The binder covered a mostly helical surface of tetratricopeptide repeat protein 9A, from jawed vertebrates. It spanned the target's N-terminal helix and a neighbouring group of helices, where hydrophobic side chains lay among arginines and lysines. All structures and binding effects described here were predicted by computation, and none was measured.

Target sequence: MHSTLFQIIQRKQAIEFNRHGLSVRGMESKNSLKSLKGFPEVGGKSAAAGGGGYHANAEVEMQTKIQKAVEFKVEGNRCYKEKKFREAIGKYHRALLQLKGVHVGDGEGDGVNLVSKGNLKLTEEQKRLIESTEIDCYDSLTACLLQSELVNYERVKEYCLKVLEKQKDNFKSMYRAGIAFYHLGDYENALRYLKEAKNREPTDTNVLRYIQLTEMKMNRCNQREKEGCKEVIG

The starting binder, an 84-residue minibinder, was the first running best: MDEEAERLLRRFRRLAAAGDYDEVYHLLEDIEDLLKMVKRDLRAGKLSGSEERELREAKRSLEKIIEEIKEYFESSGSSSSSSQ

Folding the sequences together gives this model.
């Protein structure tokens, strides 16, 4: 008999499998960071009369996390320049972890989000810095992963899609997503992203070559299907 | 602890010992997503009493693992500077 948690894990894996077949154009356009839609003030009645110092302390903590994220990103960049890619990856993830603690409450389930705790609003400058830092970290993480002898293309794909969710016209991420889908055997999505990259840079020889490679793989798969191999082949 | 939660914890510890920061962070995100699904099921109120108790125990275990992973990332920098 399988535990209840096991059943949920199986359901999660099925959802993830199905999501890979869906469009990933970023279902939520998040230019609405300024729409911090009335997060419920759950601790608003707790006691203290003076809310002023309260608000100021939360604001300082939020700014500190943003600043730490930027510092970790800069440290990661230094590690990257020194070709210390594993260490760079660690720094970029620390940056992302700091921003996770600040992240504007898109999910109430993360009730430790500083913004939701105090009805605190991010300034437009803070929102831009958070977003650019996240994008830079995902871009840099992708660059680190691509330096490996054995590239984790599933992760490359995920990071590229996170960037494209925020910057739909990012050529580098379109191209890298196409490459990742190609190496993962998802040739339909590979071709879709590579053709979008071609629309942006029509003469890029690497994009054109990967389109050609993808089409060749699709033809090879069609040939195997026509030859009627039905059994599981290890 | 639930067997699946123990498996996740063992995976975290193995990845952390190997210094595989990317896989540890991905595991953190996976466990956070799993916790959201657990919380949703608990809110839905469609579980038997034993299923609900089992799932609440699993919830606590996942929360503990998440906390350990976050501490791993927060302490990594200070550990390297305080080696004897």

The first mutant was Asp22Thr/His26Asp/Leu34Gly/Gly77Gln. In binder helix 2, Asp22 had formed a salt bridge with target Arg155 and hydrogen bonds with target His93 and Tyr159. His26 had also bonded to that arginine, and Leu34 had covered the target's N-terminal helix. Against the running best, predicted binding was worse. The binder shifted, Thr22 lacked the polar bonds, and Gly34 gave up nearly all the packing. Asp26 paired with target Arg155 but sat near the like-charged Glu158. Any of these could have contributed.

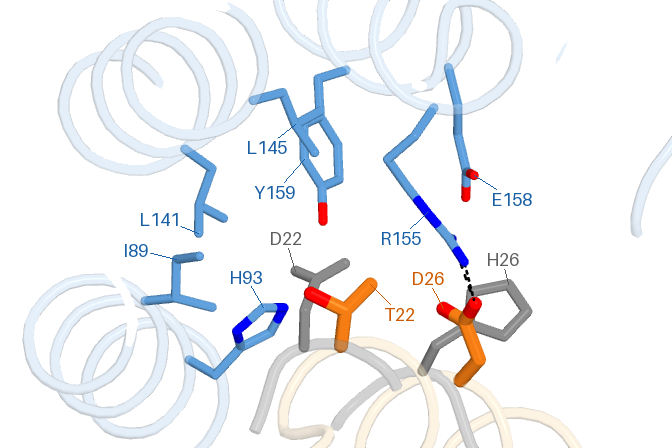
Asp22Thr and His26Asp near target His93, Arg155, Glu158 and Tyr159, with old side chains in gray, new ones in orange and target residues in blue. Dashes in these pictures mark polar contacts in a single prediction; the text follows the consensus of the predictions, so the two can differ.

Glu32Arg/Glu54Arg replaced two binder acids: Glu32 had paired with target Lys100, and Glu54, in helix 3, had hydrogen-bonded to target Thr4. Our model estimated that the pair diminished binding. Both arginines only grazed the target, so the lost salt bridge and hydrogen bonds were the likely cost.

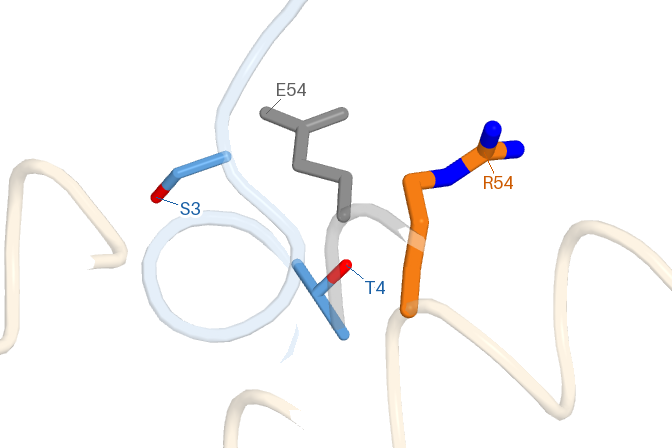
Glu54Arg beside target Ser3 and Thr4.

Tyr21Phe/Glu29Tyr/Asp30Trp/Met37Tyr all fell in helix 2. Tyr21 had rested on target Arg86, Ile89 and Gly90, and Met37 on target Ile8, Arg11 and Lys12, while the two acids had made little contact. The predicted consequence was greatly weakened binding. The binder moved, Phe21 lost target Ile89, and Tyr37 kept only target Ile8. New contacts from Tyr29 to target Lys100 and from Trp30 to target Ile9, Lys12 and Glu16 apparently did not compensate.

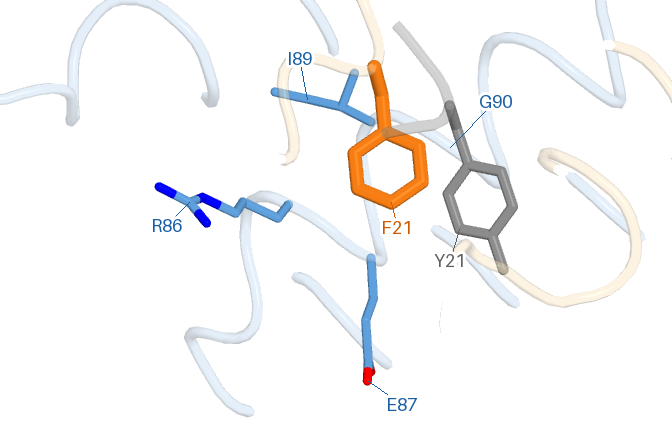
Tyr21Phe against target Arg86, Glu87, Ile89 and Gly90.

Glu32Lys/Glu51Pro changed the binder's partner for target Lys100 and a residue that only brushed target Thr4. For this mutant, modelled binding worsened. Lys32 had no salt bridge, and Pro51 remained peripheral. Both positive replacements at 32 had now accompanied losses, suggesting that the target lysine favored an acid opposite it, although proline might also have strained the binder.

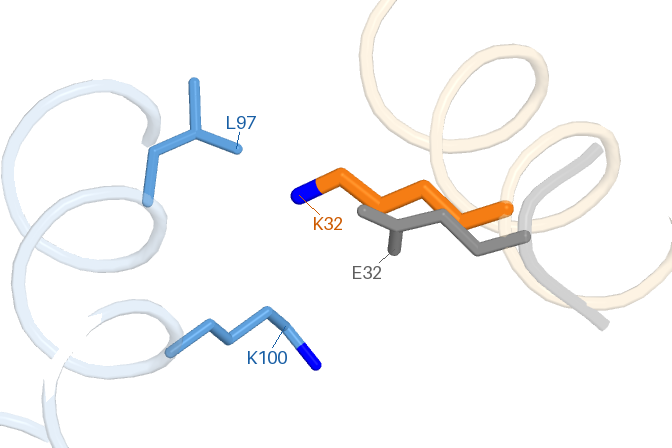
Glu32Lys near target Leu97 and Lys100.

Asp2Ser/Asp33Glu came next. Binder Asp2, in the N-terminal loop, had bonded to target Ser3 and lain against Leu5, while binder Asp33 had just reached target Lys12. The computed effect on binding was about neutral, and the edits were not kept. Ser2 lost the hydrogen bond, but binder Glu4 picked one up to the same serine. Glu33 packed on target Lys12 while approaching the negative Glu16, so gains and losses may have cancelled.

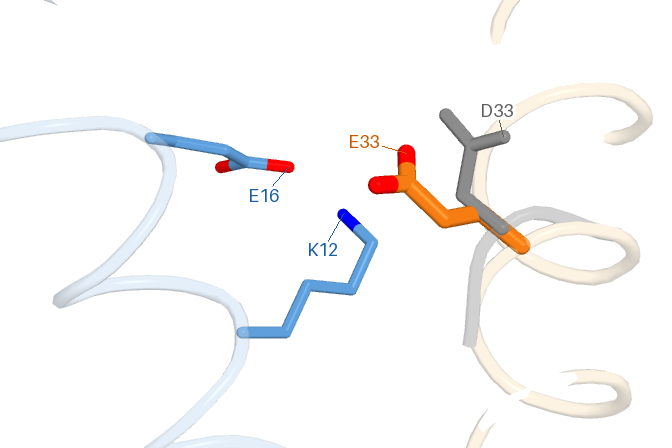
Asp33Glu near target Lys12 and Glu16.

Val38Trp/Leu62Phe enlarged two binder residues near target Leu5, which Val38 had skimmed and Leu62 had packed against. Edited this way, the binder was expected to bind less strongly. Trp38 reached the target leucine, but Phe62 made no lasting contact and the binder moved. The rings were probably too bulky for this spot.

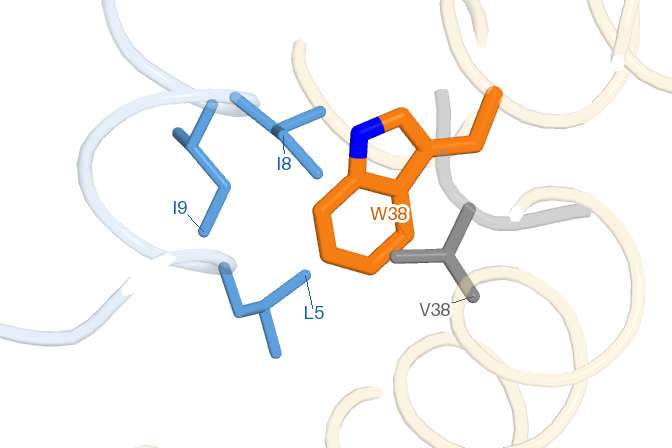
Val38Trp beside target Leu5, Ile8 and Ile9.

Glu23Asn/Glu51Gln neutralized two binder acids. Glu23, in helix 2, had formed a salt bridge with target Arg155 and a hydrogen bond with Asn152, whereas Glu51 had lain at the rim near target Thr4. Against the running best, predicted binding was better, and this mutant took its place. Asn23 hydrogen-bonded to the arginine, and Gln51 stayed marginal. The contacts did not explain the gain, and neither edit was tested alone.

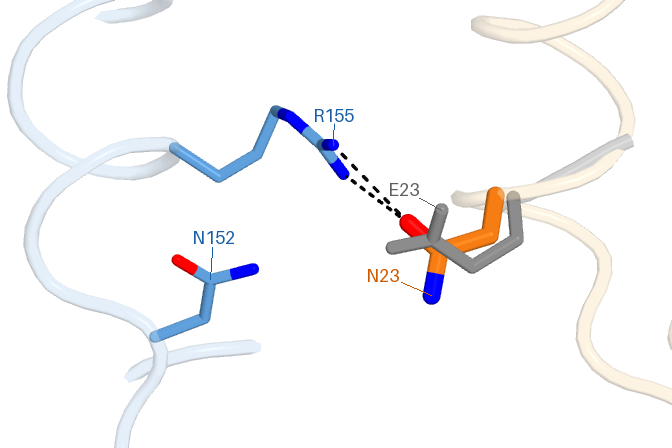
Glu23Asn beside target Asn152 and Arg155.

In Glu4His/Asp33Glu, the outgoing Glu4 of binder helix 1 had packed on target Leu5, Phe6 and Ile9, and Asp33 had lightly touched target Lys12. Our model estimated little change in binding, so the running best stood. His4 retained target Phe6 and Ile9, and Glu33 again lay along target Lys12. Position 4 seemed not to need its charge.

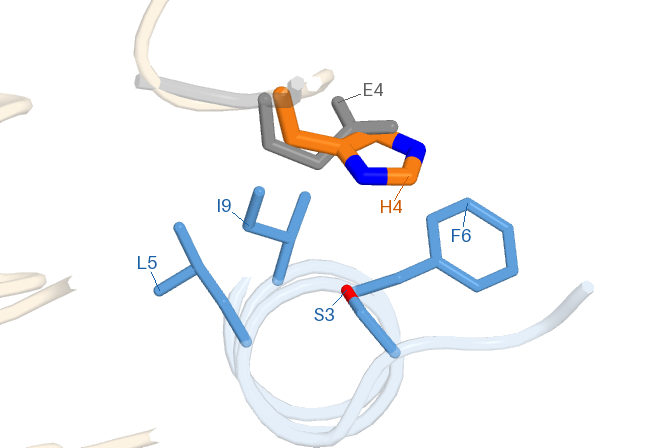
Glu4His near target Ser3, Leu5, Phe6 and Ile9.

Tyr21Asn/Leu28Glu/Asp33Tyr/Gly77Trp replaced the binder ring over target Arg86, Ile89 and Gly90, along with three residues that had made only glancing contact. The modelled consequence was much weaker binding. Asn21 hardly reached its patch, Glu28 and Trp77 had no stable partners, and Tyr33 packed on target Lys12. The binder shifted and lost its salt bridge to target Lys100. Removing the ring was a plausible cause, among several.

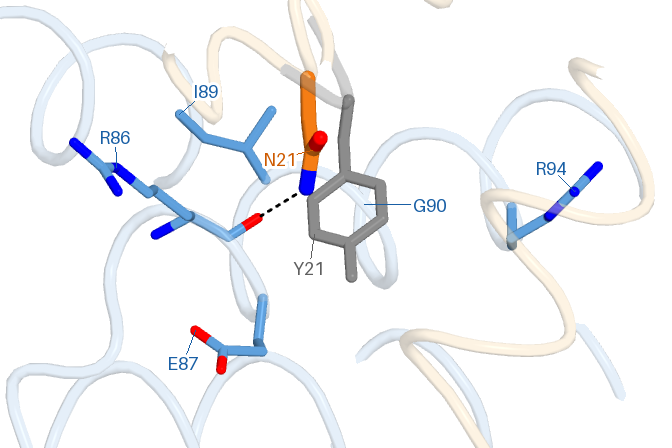
Tyr21Asn near target Arg86, Ile89 and Gly90.

Glu4Phe/Tyr21Leu put purely hydrophobic side chains where the binder had met the target's N-terminal helix and its Gly90 patch. Here, predicted binding worsened sharply. Phe4 held only target Ile9, Leu21 held only target Arg86, and the binder was displaced. A glycine leaves a shallow, open space on a helix, which a branched leucine may cover less well than a flat ring.

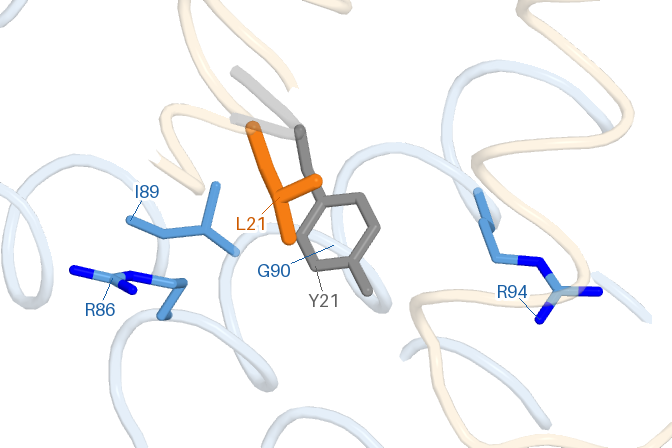
Tyr21Leu near target Arg86, Ile89 and Gly90.

Asp2Trp/Tyr21Gln altered the binder's loop contact with target Ser3 and Leu5, and again its ring over target Gly90. The computed effect was a large reduction in binding. Trp2 found no steady partner, and Gln21 traded the packing for a hydrogen bond to the backbone of target Arg86. Since Asp2 had been replaced earlier without evident cost, position 21 was the stronger suspect.

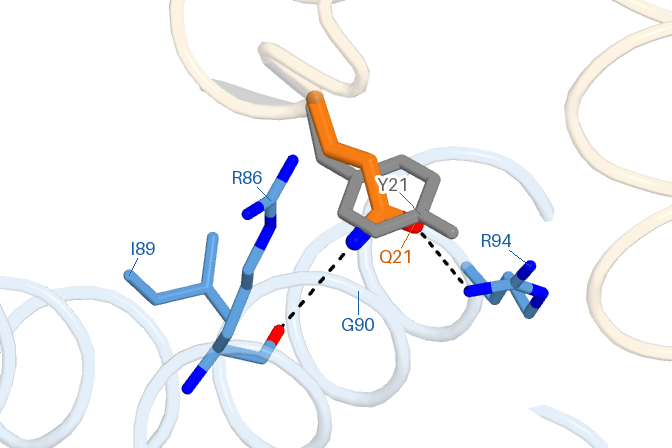
Tyr21Gln near target Arg86, Ile89 and Gly90.

Asp22Phe/Leu34Trp replaced the binder acid bonded to target His93, Arg155 and Tyr159, and the leucine on target Leu5, Ile8 and Ile9. So edited, the binder was expected to hold the target less strongly. Phe22 packed widely, reaching target Ile89, Leu141 and Leu145, but could form none of the aspartate's bonds. Trp34 lay on target Ile9 and Lys12, and the binder shifted. Extra hydrophobic contact seemed a poor substitute for the polar network, though the tryptophan's bulk might have shared the blame.

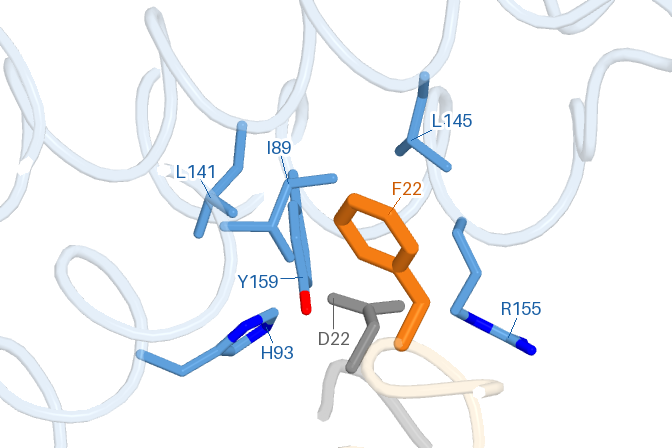
Asp22Phe among target Ile89, His93, Leu141, Leu145, Arg155 and Tyr159.

The next mutant was Val38Trp/Arg43Gln/Leu62Lys/Phe73Leu. In helix 3, Phe73 had spanned target His93, Arg94 and Leu97, and Leu62 had touched target Leu5. Val38 had made slight contact and Arg43 no regular contact. Against the running best, predicted binding was far worse. Leu73 only skimmed the phenylalanine's site, Lys62 left the target, and Trp38 met target Ser3 as the binder moved. Hydrophobic packing lost at both ends of the interface probably contributed.

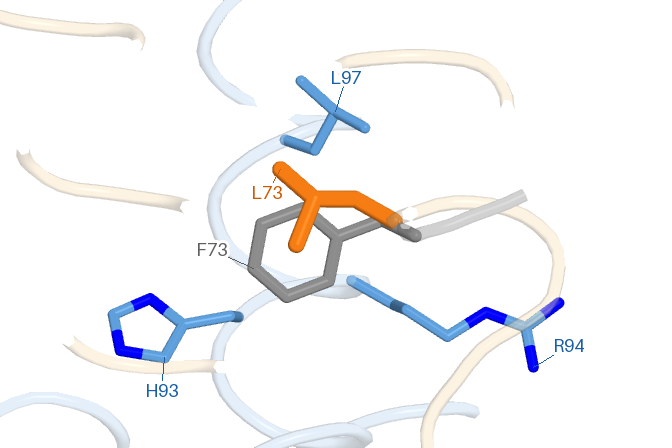
Phe73Leu near target His93, Arg94 and Leu97.

Tyr21His/Met37Tyr revisited the binder positions over target Gly90 and target Ile8. Our model estimated that binding stayed about the same, and the edits were set aside. His21 packed on target Arg86 and Gly90, Tyr37 on target Ile8 and Lys12, and binder Asp33 gained a salt bridge to that lysine. Histidine shares with tyrosine a flat ring bearing a polar group, which might be what this site favored. Phe21 had touched the same residues in a much poorer mutant, so either polarity mattered or that mutant's other edits did the damage.

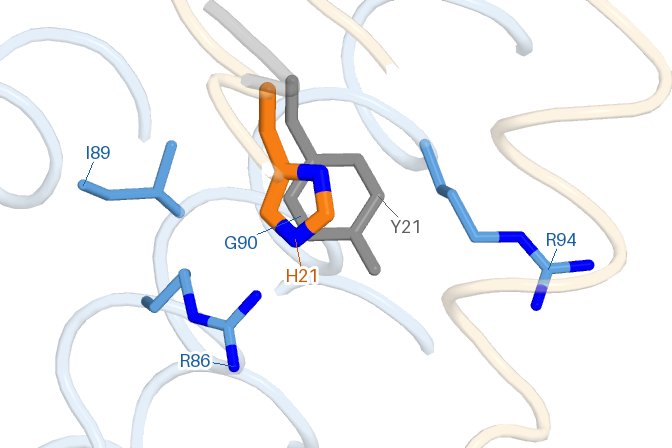
Tyr21His against target Arg86, Ile89 and Gly90.

Leu34Ile/Arg43Lys made conservative swaps at the binder leucine on target Leu5, Ile8 and Ile9 and at an arginine outside the interface. The predicted consequence was roughly preserved binding, leaving the running best unchanged. Ile34 packed on target Ile9 and Lys12, while binder Val38 took up target Ile8. Unlike glycine or tryptophan, a mid-sized aliphatic residue appeared to fit.

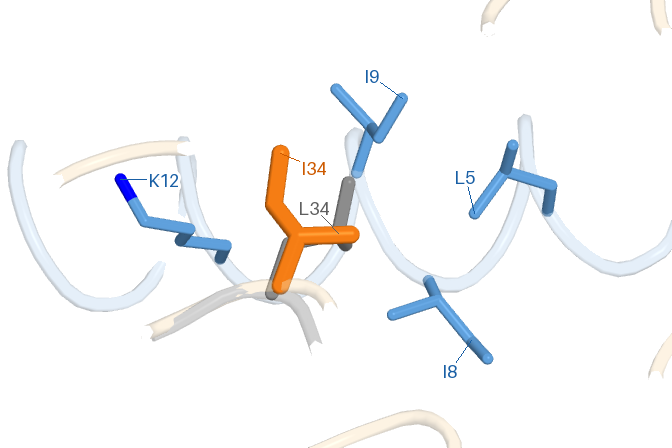
Leu34Ile against target Leu5, Ile8, Ile9 and Lys12.

Glu4His/Leu8Tyr/Lys70Tyr/Ser76Gln involved helices 1 and 3. Glu4 had lain on the target's N-terminal helix and Leu8 had lacked a consistent partner. Lys70 had packed on target Leu97, and Ser76 had brushed target Arg94. For this mutant, modelled binding improved, and it became the running best. Gln76 hydrogen-bonded to the backbone of target Glu87 and packed on Gly90, Lys91 and Arg94. Tyr70 kept target Leu97, Tyr8 grazed target Ile9, and His4 sat as in its earlier, neutral mutant. The glutamine's longer reach and the removal of a positive charge near a basic surface were plausible reasons, but neither was isolated.

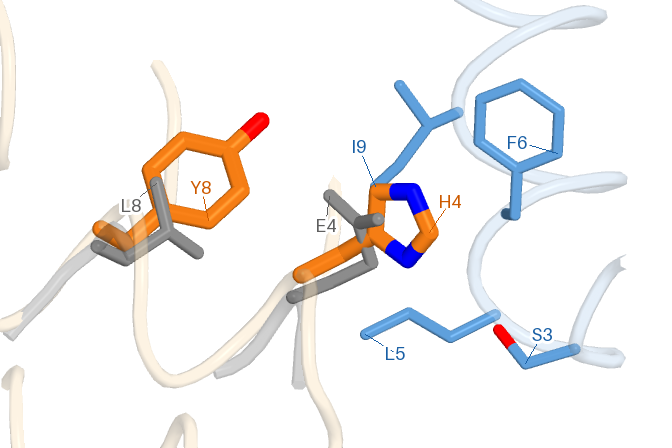
Glu4His and Leu8Tyr near target Leu5, Phe6 and Ile9.

In Tyr8Pro/Asn23Ser/Leu28His/Lys39Arg, the outgoing Asn23 had bonded to target Arg155. Binder Tyr8 and Leu28 had made light contact, and Lys39 none that persisted. The computed effect on binding was a steep reduction. His28 packed on target Leu97, but Ser23 fell short of the arginine and binder Glu32 lost its salt bridge. Proline, which lacks the backbone NH that a helix relies on, may also have disrupted helix 1.

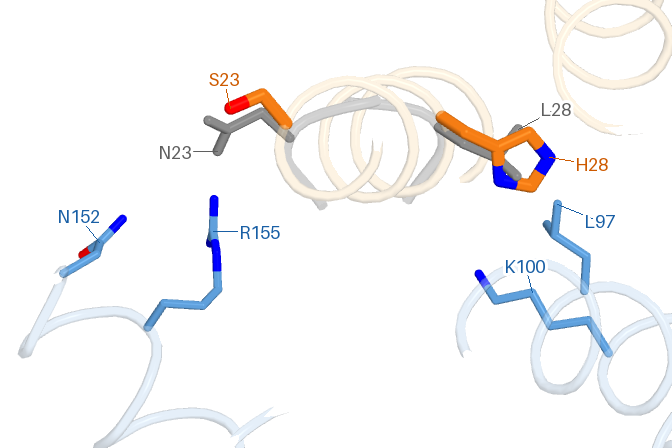
Leu28His and Asn23Ser near target Leu97, Lys100, Asn152 and Arg155.

Tyr21Gln/Asp22Tyr/Lys39Arg/Gly77Gln replaced the binder's ring over target Gly90, its acid at target Arg155 and two outlying residues. With these edits, the binder was expected to bind far less strongly. Gln21 scarcely met the target. Tyr22 hydrogen-bonded to target Asn152 and Arg155 but offered no salt bridge. The binder shifted, and its Asn23 and Gln76 lost their hydrogen bonds. The result agreed with earlier hints that the ring and the acid helped seat helix 2.

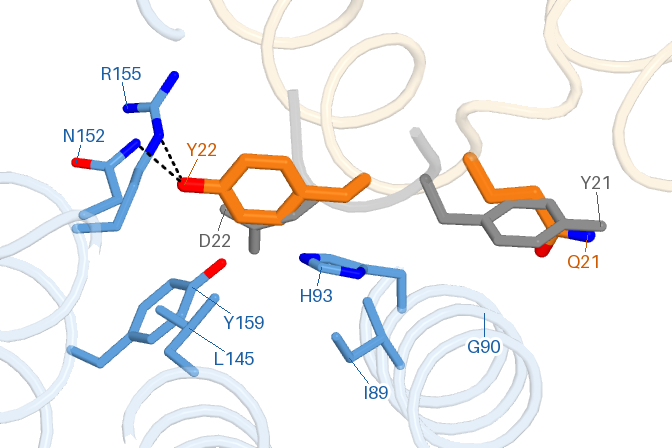
Asp22Tyr and Tyr21Gln near target Ile89, Gly90, Asn152 and Arg155.

The best design overall carried Glu4His/Leu8Tyr/Glu23Asn/Glu51Gln/Lys70Tyr/Ser76Gln. It was predicted to bind far better than the starting binder, with a confidently modelled interface.

Final sequence: MDEHAERYLRRFRRLAAAGDYDNVYHLLEDIEDLLKMVKRDLRAGKLSGSQERELREAKRSLEKIIEEIYEYFESQGSSSSSSQ

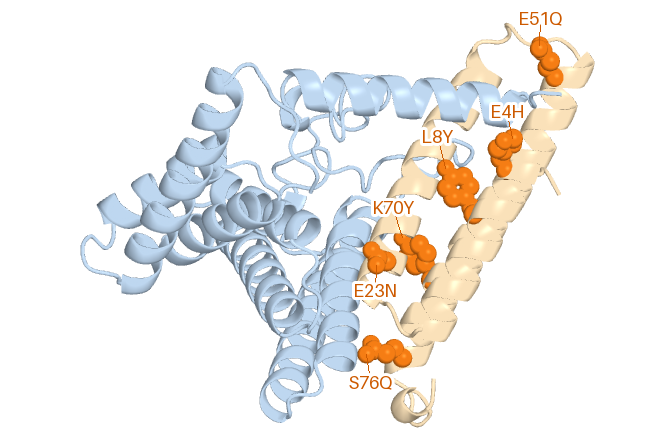
The final complex, with the target in pale blue, the binder in pale orange and the side chains that differ from the start as orange spheres.

The predictions favored a binder with tyrosine, or possibly histidine, at 21 over target Gly90, and aspartate at 22 bonded to target His93, Arg155 and Tyr159. They also favored an acid at 32 facing target Lys100, and phenylalanine at 73 across target His93, Arg94 and Leu97. On the target's N-terminal helix, they favored leucine or isoleucine at binder position 34 and glutamate at 54 to bond with target Thr4. Binder Tyr25, on target His93, Leu96 and Leu97, and binder Asp41, paired with target Arg11, belonged to the interface but were never varied.

The predicted gains came with neutral amides at binder positions 23, 51 and 76 and with rings at 4, 8 and 70, always in combination. The edits to avoid, on the same mixed evidence, were non-aromatic residues at 21, loss of the acid at 22, positive charge at 32, tryptophan at 34 or 38, and proline in helix 1.